Engineer: The target is a TonB C-terminal domain-containing protein from unclassified Flavobacteriaceae, possibly just one domain of it.

Target sequence: MTCFFSCKYFTKQKIDTTRLDSISFTSVDKYPSFKVCDSVFEKNEKRDCFRMTIHREITRSLATYEIKVKKEIDEVIQVVITINSDKNIVLTSIEASQDIYREIPDIEIIIKKAIADLPEVFPAIKKSIPVTSEYMLPIRIKLKNQTPK

Starting 68-residue minibinder: NLKELFEEMVEIADSDEPIDVEKYLKLLDEFIKEYYKKKRSEKGFSKEDEEVLFNFFNMIFVLKVKLN

Co-folded model of the target and the binder:
Amino acid sequence: MTCFFSCKYFTKQKIDTTRLDSISFTSVDKYPSFKVCDSVFEKNEKRDCFRMTIHREITRSLATYEIKVKKEIDEVIQVVITINSDKNIVLTSIEASQDIYREIPDIEIIIKKAIADLPEVFPAIKKSIPVTSEYMLPIRIKLKNQTPK
Amino acid sequence: NLKELFEEMVEIADSDEPIDVEKYLKLLDEFIKEYYKKKRSEKGFSKEDEEVLFNFFNMIFVLKVKLN
């Protein structure tokens, strides 16, 4: 008997906007936020403001690089950051193939700089207490020019 | 509208050319303004809008590299 039936049962069930969070928690009273979101008061709007702000700032940072590789790469790497209750943001992990590390030896430095360039973050709140949370950043490493020279 | 703005952003992100960052971020600003306008309107988001938002918030960040 194969488990492919249940493992491949990818349905459209319950995909809604709340599942779009890259944050791996469900029971906070306030999501992490940036100061630019202080003028947004509704809870879901603040969450979306956080997501849109981090999208903007990570895109801006990553776009400053002109990275050259020796072989074709098209891979999505998984980056996890921790937003600590004391406002400290740290890189928790990078899940990437060995090809990524070989071709982009500075990948960790690049990602750490993108995190360091983020505006001041305010941590999630649960029962009036700042709590630590995680945020996932999927990054596609995409080849710009497909033809050699 | 939200769909048109999102499709322009995707076109920039998926192209073989270097990302025009200034154009992309300008489109993102317009998308954000349209998001709040519709969310606060009487009708809110249409079904099409909800599909666009789902795709936008699942959009992958892009680091483009060049073959040497």
């Amino acid at each position: 008997m194969t488990c492919f039936f249940s493992c491949k049962y990818f349905t459209k069930q319950k995909i809604d906007t709340t599942r779009l969070d890259s944050i791996s928690f469900t029971s906070v009273d306030k999501y992490p936020s940036f100061k630019v979101c202080d003028s947004v008061f509704e809870k879901n709007e603040k969450r979306d403001c956080f997501r849109m702000t981090i999208h903007r700032e990570i895109t801006r940072s990553l776009a400053t690089y002109e990275i050259k590789v020796k072989k074709e790469i098209d891979e999505v790497i998984q980056v996890v950051i921790t937003i600590n209750s004391d406002k400290n943001i740290v890189l928790t992990s990078i899940e990437a193939s060995q090809d990524i590390y070989r071709e982009i030896p500075d990948i960790e430095i690049i990602i750490k700089k993108a995190i360091a360039d983020l505006p001041e973050v305010f941590p999630a709140i649960k029962k009036s207490i700042p709590v630590t949370s995680e945020y996932m950043l999927p990054i596609r490493i995409k080849l710009k020019n497909q033809t050699p020279k | 509208n939200l769909k048109e703005l999102f499709e322009e952003m995707v076109e920039i992100a998926d192209s073989d050319e270097p990302i025009d960052v200034e154009k992309y971020l300008k489109l993102l600003d317009e998308f954000i303004k349209e998001y709040y306008k519709k969310k606060r309107s009487e009708k809110g988001f249409s079904k099409e809008d909800e599909e666009v938002l789902f795709n936008f918030f699942n959009m992958i960040f892009v680091l483009k590299v060049k073959l040497n």

How does the binder sit?

Analyst: All structures and binding outcomes here are computed, not measured. The binder's second and third helices lie against the target helix bearing D48, M52, H55 and R56. Its strand pairs with target backbone along P138 to K144 and at I67 and V69.

Engineer: Take L to Q at position 28, where the binder's second helix touches target H55 and R56. Does that strengthen, weaken or preserve binding?

Analyst: Weakens it greatly, by this estimate. Glutamine hydrogen-bonds to H55, but the R56 contact goes, as does binder Y24's bond to H55. A polar group probably competes where nonpolar contact served better.

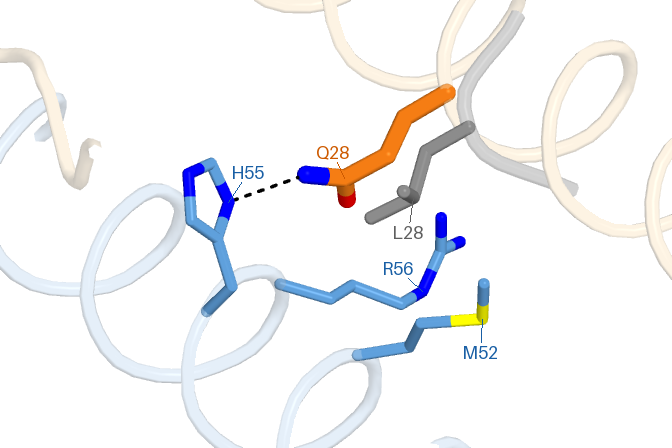
L to Q at position 28 near target M52, H55 and R56, with the old side chain gray, the new one orange and target residues blue. Throughout, dashed lines are the polar contacts of just the one model drawn; a bond that most other predictions lack is treated as absent in the text.

Engineer: Claim: I to F at position 19 plus I to T at position 32 improves binding. The first sits in a loop without steady target contact; the second touches target M52. Agree?

Analyst: Agree, it is predicted to bind better, and both mutations carry forward. Phenylalanine reaches target T59 and A63, while threonine keeps M52. The ring's added coverage may help, but neither mutation is isolated.

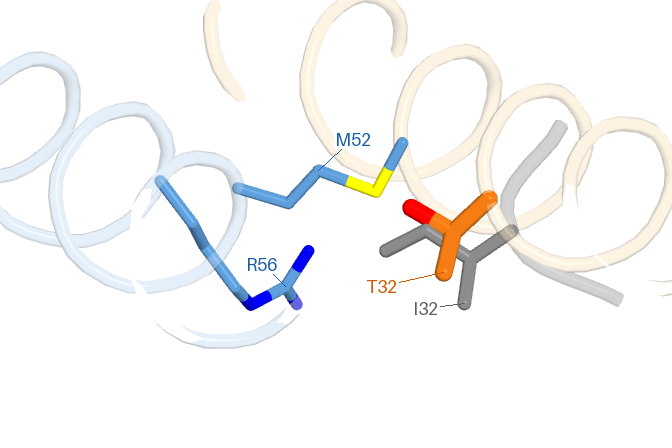
I to T at position 32, with target M52 and R56.

Engineer: True or false: D to E at position 14, a first-helix residue salt-bridged to target R140, loosens binding relative to the best design so far.

Analyst: False; it is predicted to bind more tightly, and we keep it. The bridge gives way to a backbone hydrogen bond to target K142. Perhaps the longer side chain lets the helix end settle more comfortably.

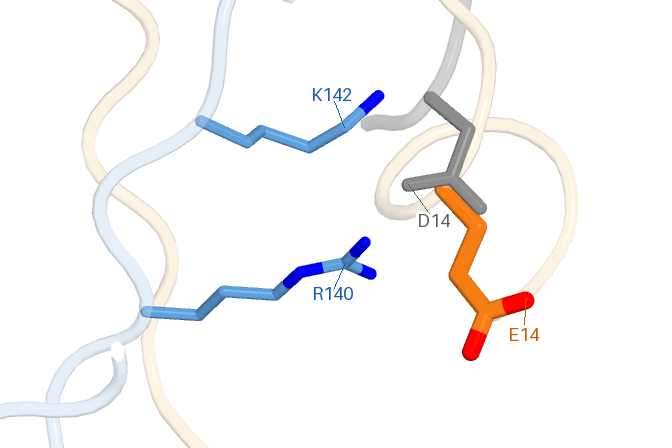
D to E at position 14, with target R140 and K142.

Engineer: What is your estimate for A to Y at position 13, which only grazes target K142?

Analyst: Weaker predicted binding, so alanine stays. Tyrosine also just grazes K142, and the contacts don't explain the loss.

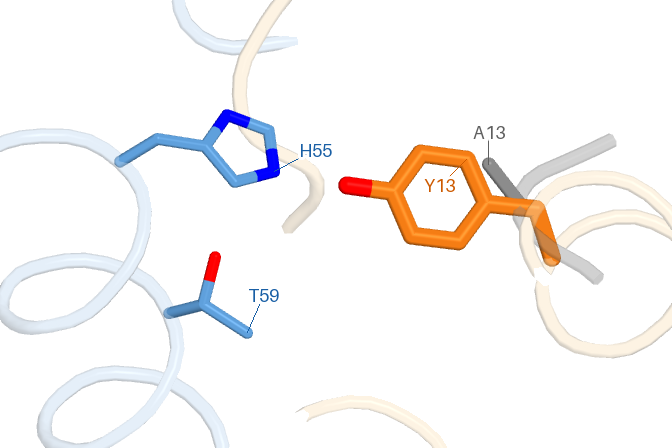
A to Y at position 13, with target H55 and T59.

Engineer: In the second helix, position 25 touches target R56, T59 and R60, and position 36 touches V40 and E45. Would you agree that L to V at position 25 with Y to H at position 36 binds better?

Analyst: Disagree; the prediction is about equal, and neither is kept. The shorter valine loses T59, while histidine adds a hydrogen bond to E45. These may offset each other, or both may matter little.

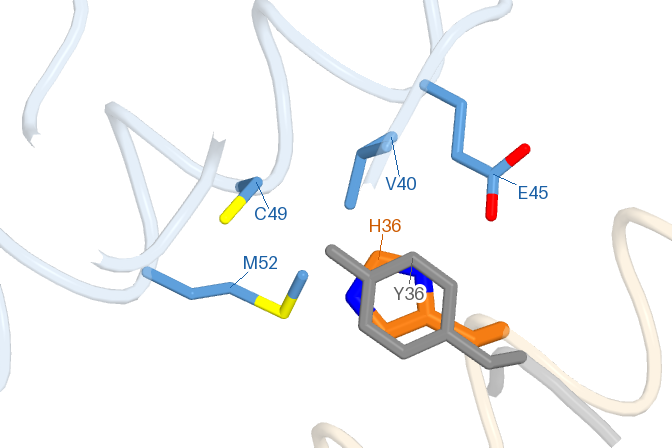
Y to H at position 36, with target V40, E45, C49 and M52.

Engineer: Binder Y24 hydrogen-bonds to target H55 and rests against it and T59. True or false: Y to N at position 24 binds less tightly.

Analyst: True, far less tightly in the prediction. Asparagine loses H55 and scarcely reaches T59. It is polar, but apparently too short to replace either the ring or its hydroxyl.

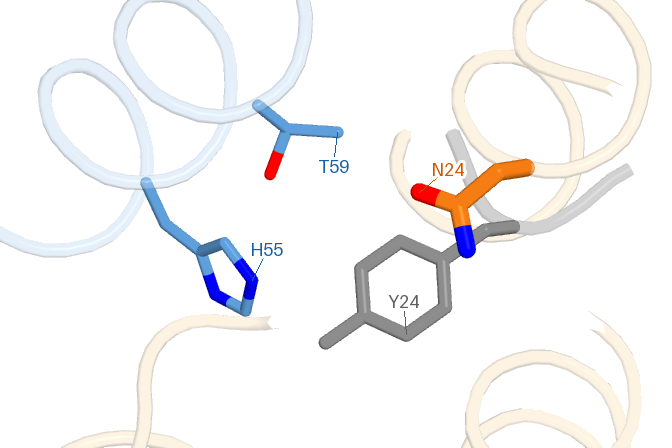
Y to N at position 24, with target H55 and T59.

Engineer: How about L to Y at position 63? This strand residue contacts target L62, I67 and I141 and pairs with the backbone of R140 and K142.

Analyst: It weakens binding, by this estimate, although all those contacts survive. That nonpolar patch probably accommodates leucine better than a large ring with a hydroxyl.

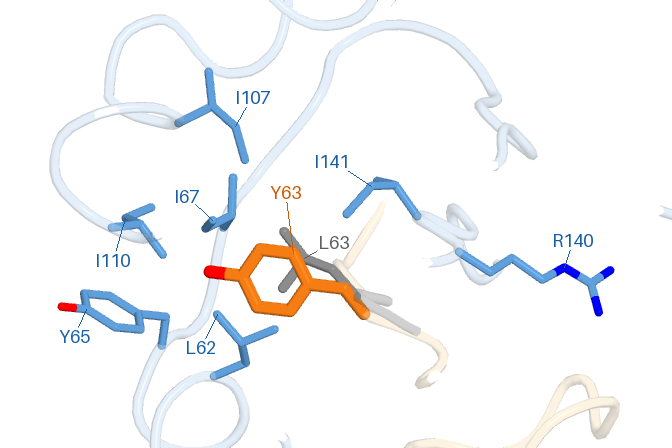
L to Y at position 63, with target residues including L62, I67 and I141.

Engineer: Claim: D to L at position 16 with Y to F at position 36 beats the best design so far. The loop aspartate salt-bridges target K142 and bonds to N145's backbone; the tyrosine touches V40 and E45.

Analyst: Disagree; predicted binding is worse. Leucine merely touches N145, and phenylalanine trades V40 for C49. Losing the charge pair is a plausible cause, but the two mutations can't be separated.

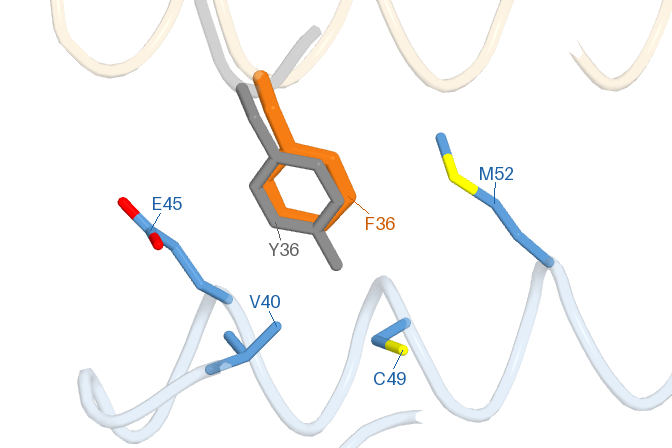
Y to F at position 36, with target V40, E45, C49 and M52.

Engineer: The binder's terminal residue touches target K68 and shares a backbone bond with V69. True or false: N to Y at position 68 loosens binding.

Analyst: True, by a large predicted margin. Tyrosine touches target K68, V69 and N145 and still bonds to V69, but the backbone-to-backbone link is gone. Fitting the ring may disturb the strand's end.

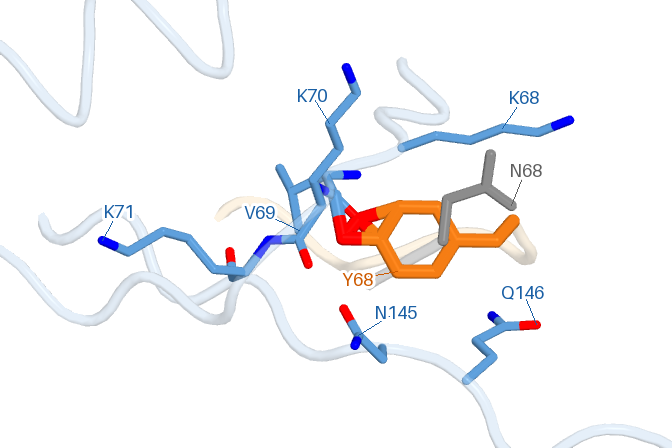
N to Y at position 68, with target residues including K68, V69 and N145.

Engineer: Binder Y35, in the second helix, hydrogen-bonds to target D48 and touches it and M52. Does Y to F at position 35 strengthen, weaken or preserve binding?

Analyst: Weakens it sharply, by this estimate. The ring keeps both contacts, but the hydrogen bond goes. That points to the hydroxyl as an important partner for the D48 carboxylate.

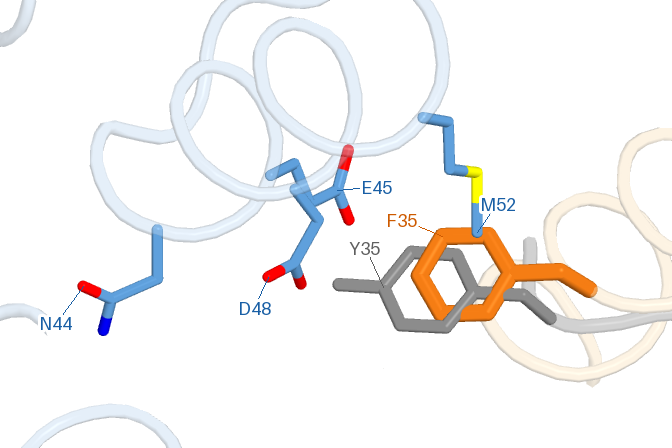
Y to F at position 35, with target N44, E45, D48 and M52.

Engineer: Claim: F to Y at position 56, a third-helix residue against target M52, makes a better binder.

Analyst: Disagree; it is predicted to be far worse. Tyrosine keeps M52 and adds contact and a hydrogen bond with H55, so the contacts alone don't explain it. Burying a hydroxyl here may cost more than the bond returns.

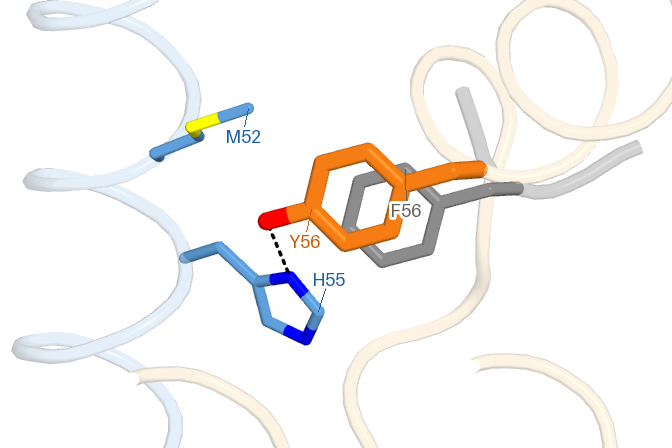
F to Y at position 56, with target M52 and H55.

Engineer: Now combine L to F at position 28, currently against target R56, with Y to F at position 35, the partner of D48. True or false: this variant binds less tightly.

Analyst: True, much less in the prediction. Binder F28 spreads across target M52, H55 and R56, but the D48 hydrogen bond is again missing. The mutation at 35 was very costly alone, so we can't blame the one at 28.

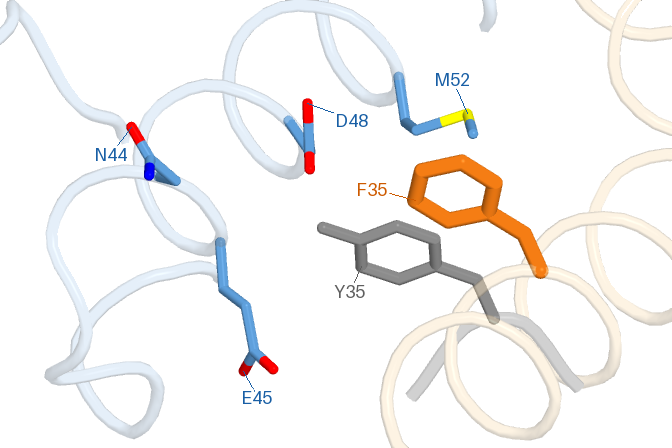
Y to F at position 35 in the double variant, with target N44, E45, D48 and M52.

Engineer: Your estimate for F to L at position 61? This strand residue contacts target H55, I58, L137 and I139, and pairs with the backbone of P138 and R140.

Analyst: Far weaker predicted binding. Only the R140 backbone bond remains, and binder V65 loses its bond to target K142. The ring probably fills the space between the target's helix and strand, steadying the pairing.

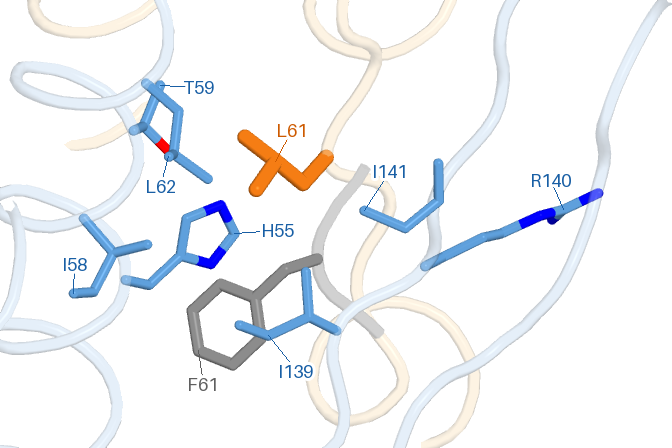
F to L at position 61, with target residues including H55, I58, I139 and R140.

Engineer: Binder E14 has its backbone bond to target K142, and binder K64 touches K144. Claim: E to Q at position 14 with K to L at position 64 binds better.

Analyst: Disagree; it is modelled as worse. Glutamine only brushes K142, while leucine touches both lysines. An acid may suit this positively charged stretch, though either mutation could be responsible.

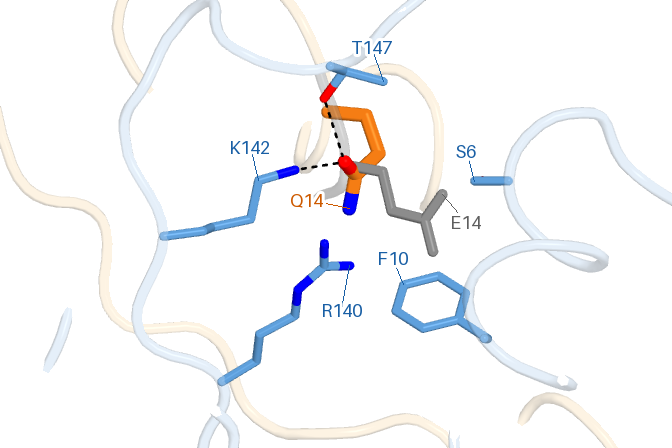
E to Q at position 14, with target residues including R140 and K142.

Engineer: True or false: F to V at position 57, where the third helix meets target D48, R51 and M52, loosens binding.

Analyst: True, and the predicted loss is large. Valine keeps only a faint contact with R51, and is presumably too small to cover this helix face.

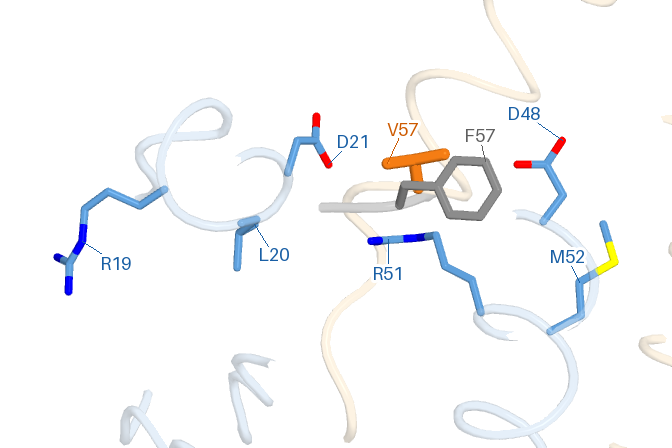
F to V at position 57, with target residues including D48, R51 and M52.

Engineer: What about I to P at position 60, in the loop just before the strand, touching target P138 and R140?

Analyst: It strengthens binding, by this estimate, and becomes the best design so far. Proline keeps both contacts and adds I139, while binder F61 gains contact with P138. Its rigid ring may hold the loop in shape for strand pairing.

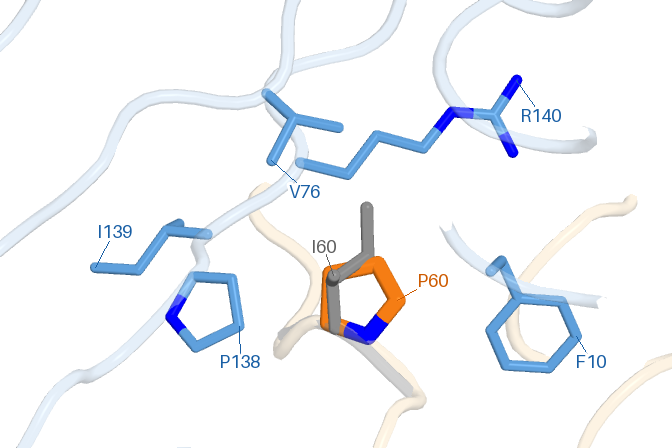
I to P at position 60, with target residues including P138, I139 and R140.

Engineer: Claim: N to H at position 55, a third-helix residue that just brushes target F10, improves on that.

Analyst: Disagree; predicted binding is about equal, so asparagine stays. Histidine has no steady target contact, suggesting this position contributes little.

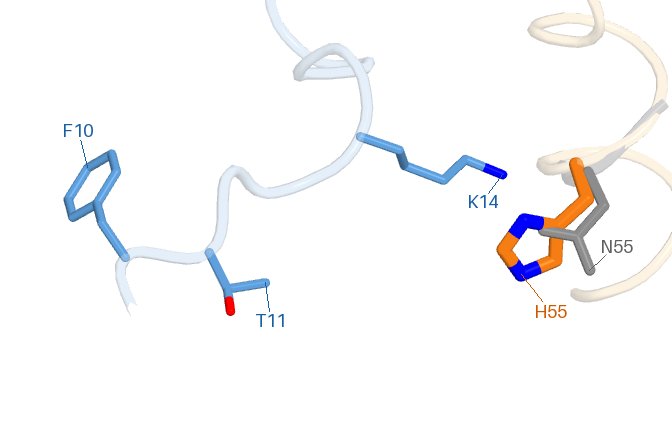
N to H at position 55, with target F10, T11 and K14.

Engineer: True or false: L to F at position 67, which touches target V69, K70 and K71 from the strand's end, binds less tightly.

Analyst: False; predicted binding is roughly equal, and leucine stays. The ring trades V69 for E72 and L143, while binder F19 loses target A63. Gains and losses may balance.

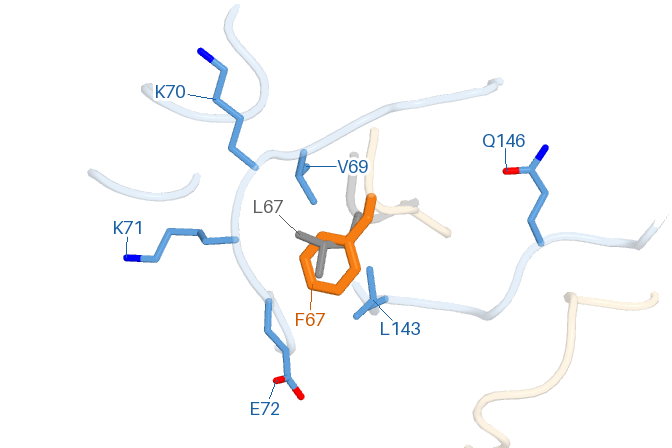
L to F at position 67, with target residues including V69, K70, K71, E72 and L143.

Engineer: Which design is best overall?

Analyst: The one carrying D to E at position 14, I to F at position 19, I to T at position 32 and I to P at position 60. It is predicted to bind far better than the start, with a confidently modelled interface.

Final sequence: NLKELFEEMVEIAESDEPFDVEKYLKLLDEFTKEYYKKKRSEKGFSKEDEEVLFNFFNMPFVLKVKLN

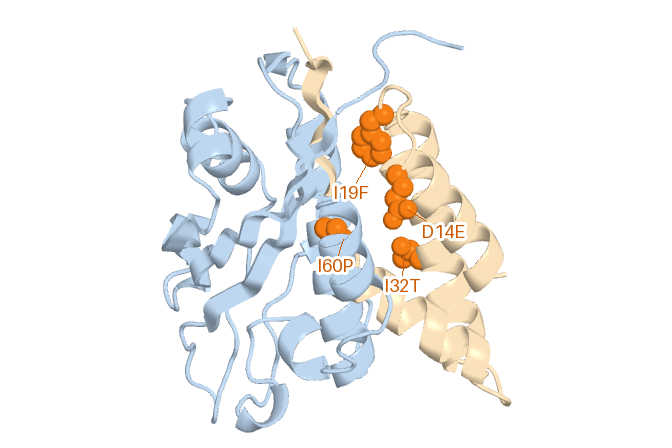
The final complex, with the target pale blue, the binder pale orange and the side chains that differ from the start as orange spheres.

Engineer: So what does this target want from a binder?

Analyst: Along the target's helix, the predictions favor tyrosines at binder positions 24 and 35, bonding to target H55 and D48, with leucine at 28 and phenylalanines at 56 and 57. At the strand, they favor proline at 60, phenylalanine at 61, leucine at 63 and intact backbone pairing through 68. Glutamate suits 14, while support for aspartate at 16, phenylalanine at 19 and threonine at 32 comes only from paired mutations.

They argue against shrinking the rings at 24, 57 or 61, removing the hydroxyl at 35, adding polar groups at 28 or 56, and placing tyrosine at 13, 63 or 68. An extra contact or hydrogen bond does not by itself improve predicted binding.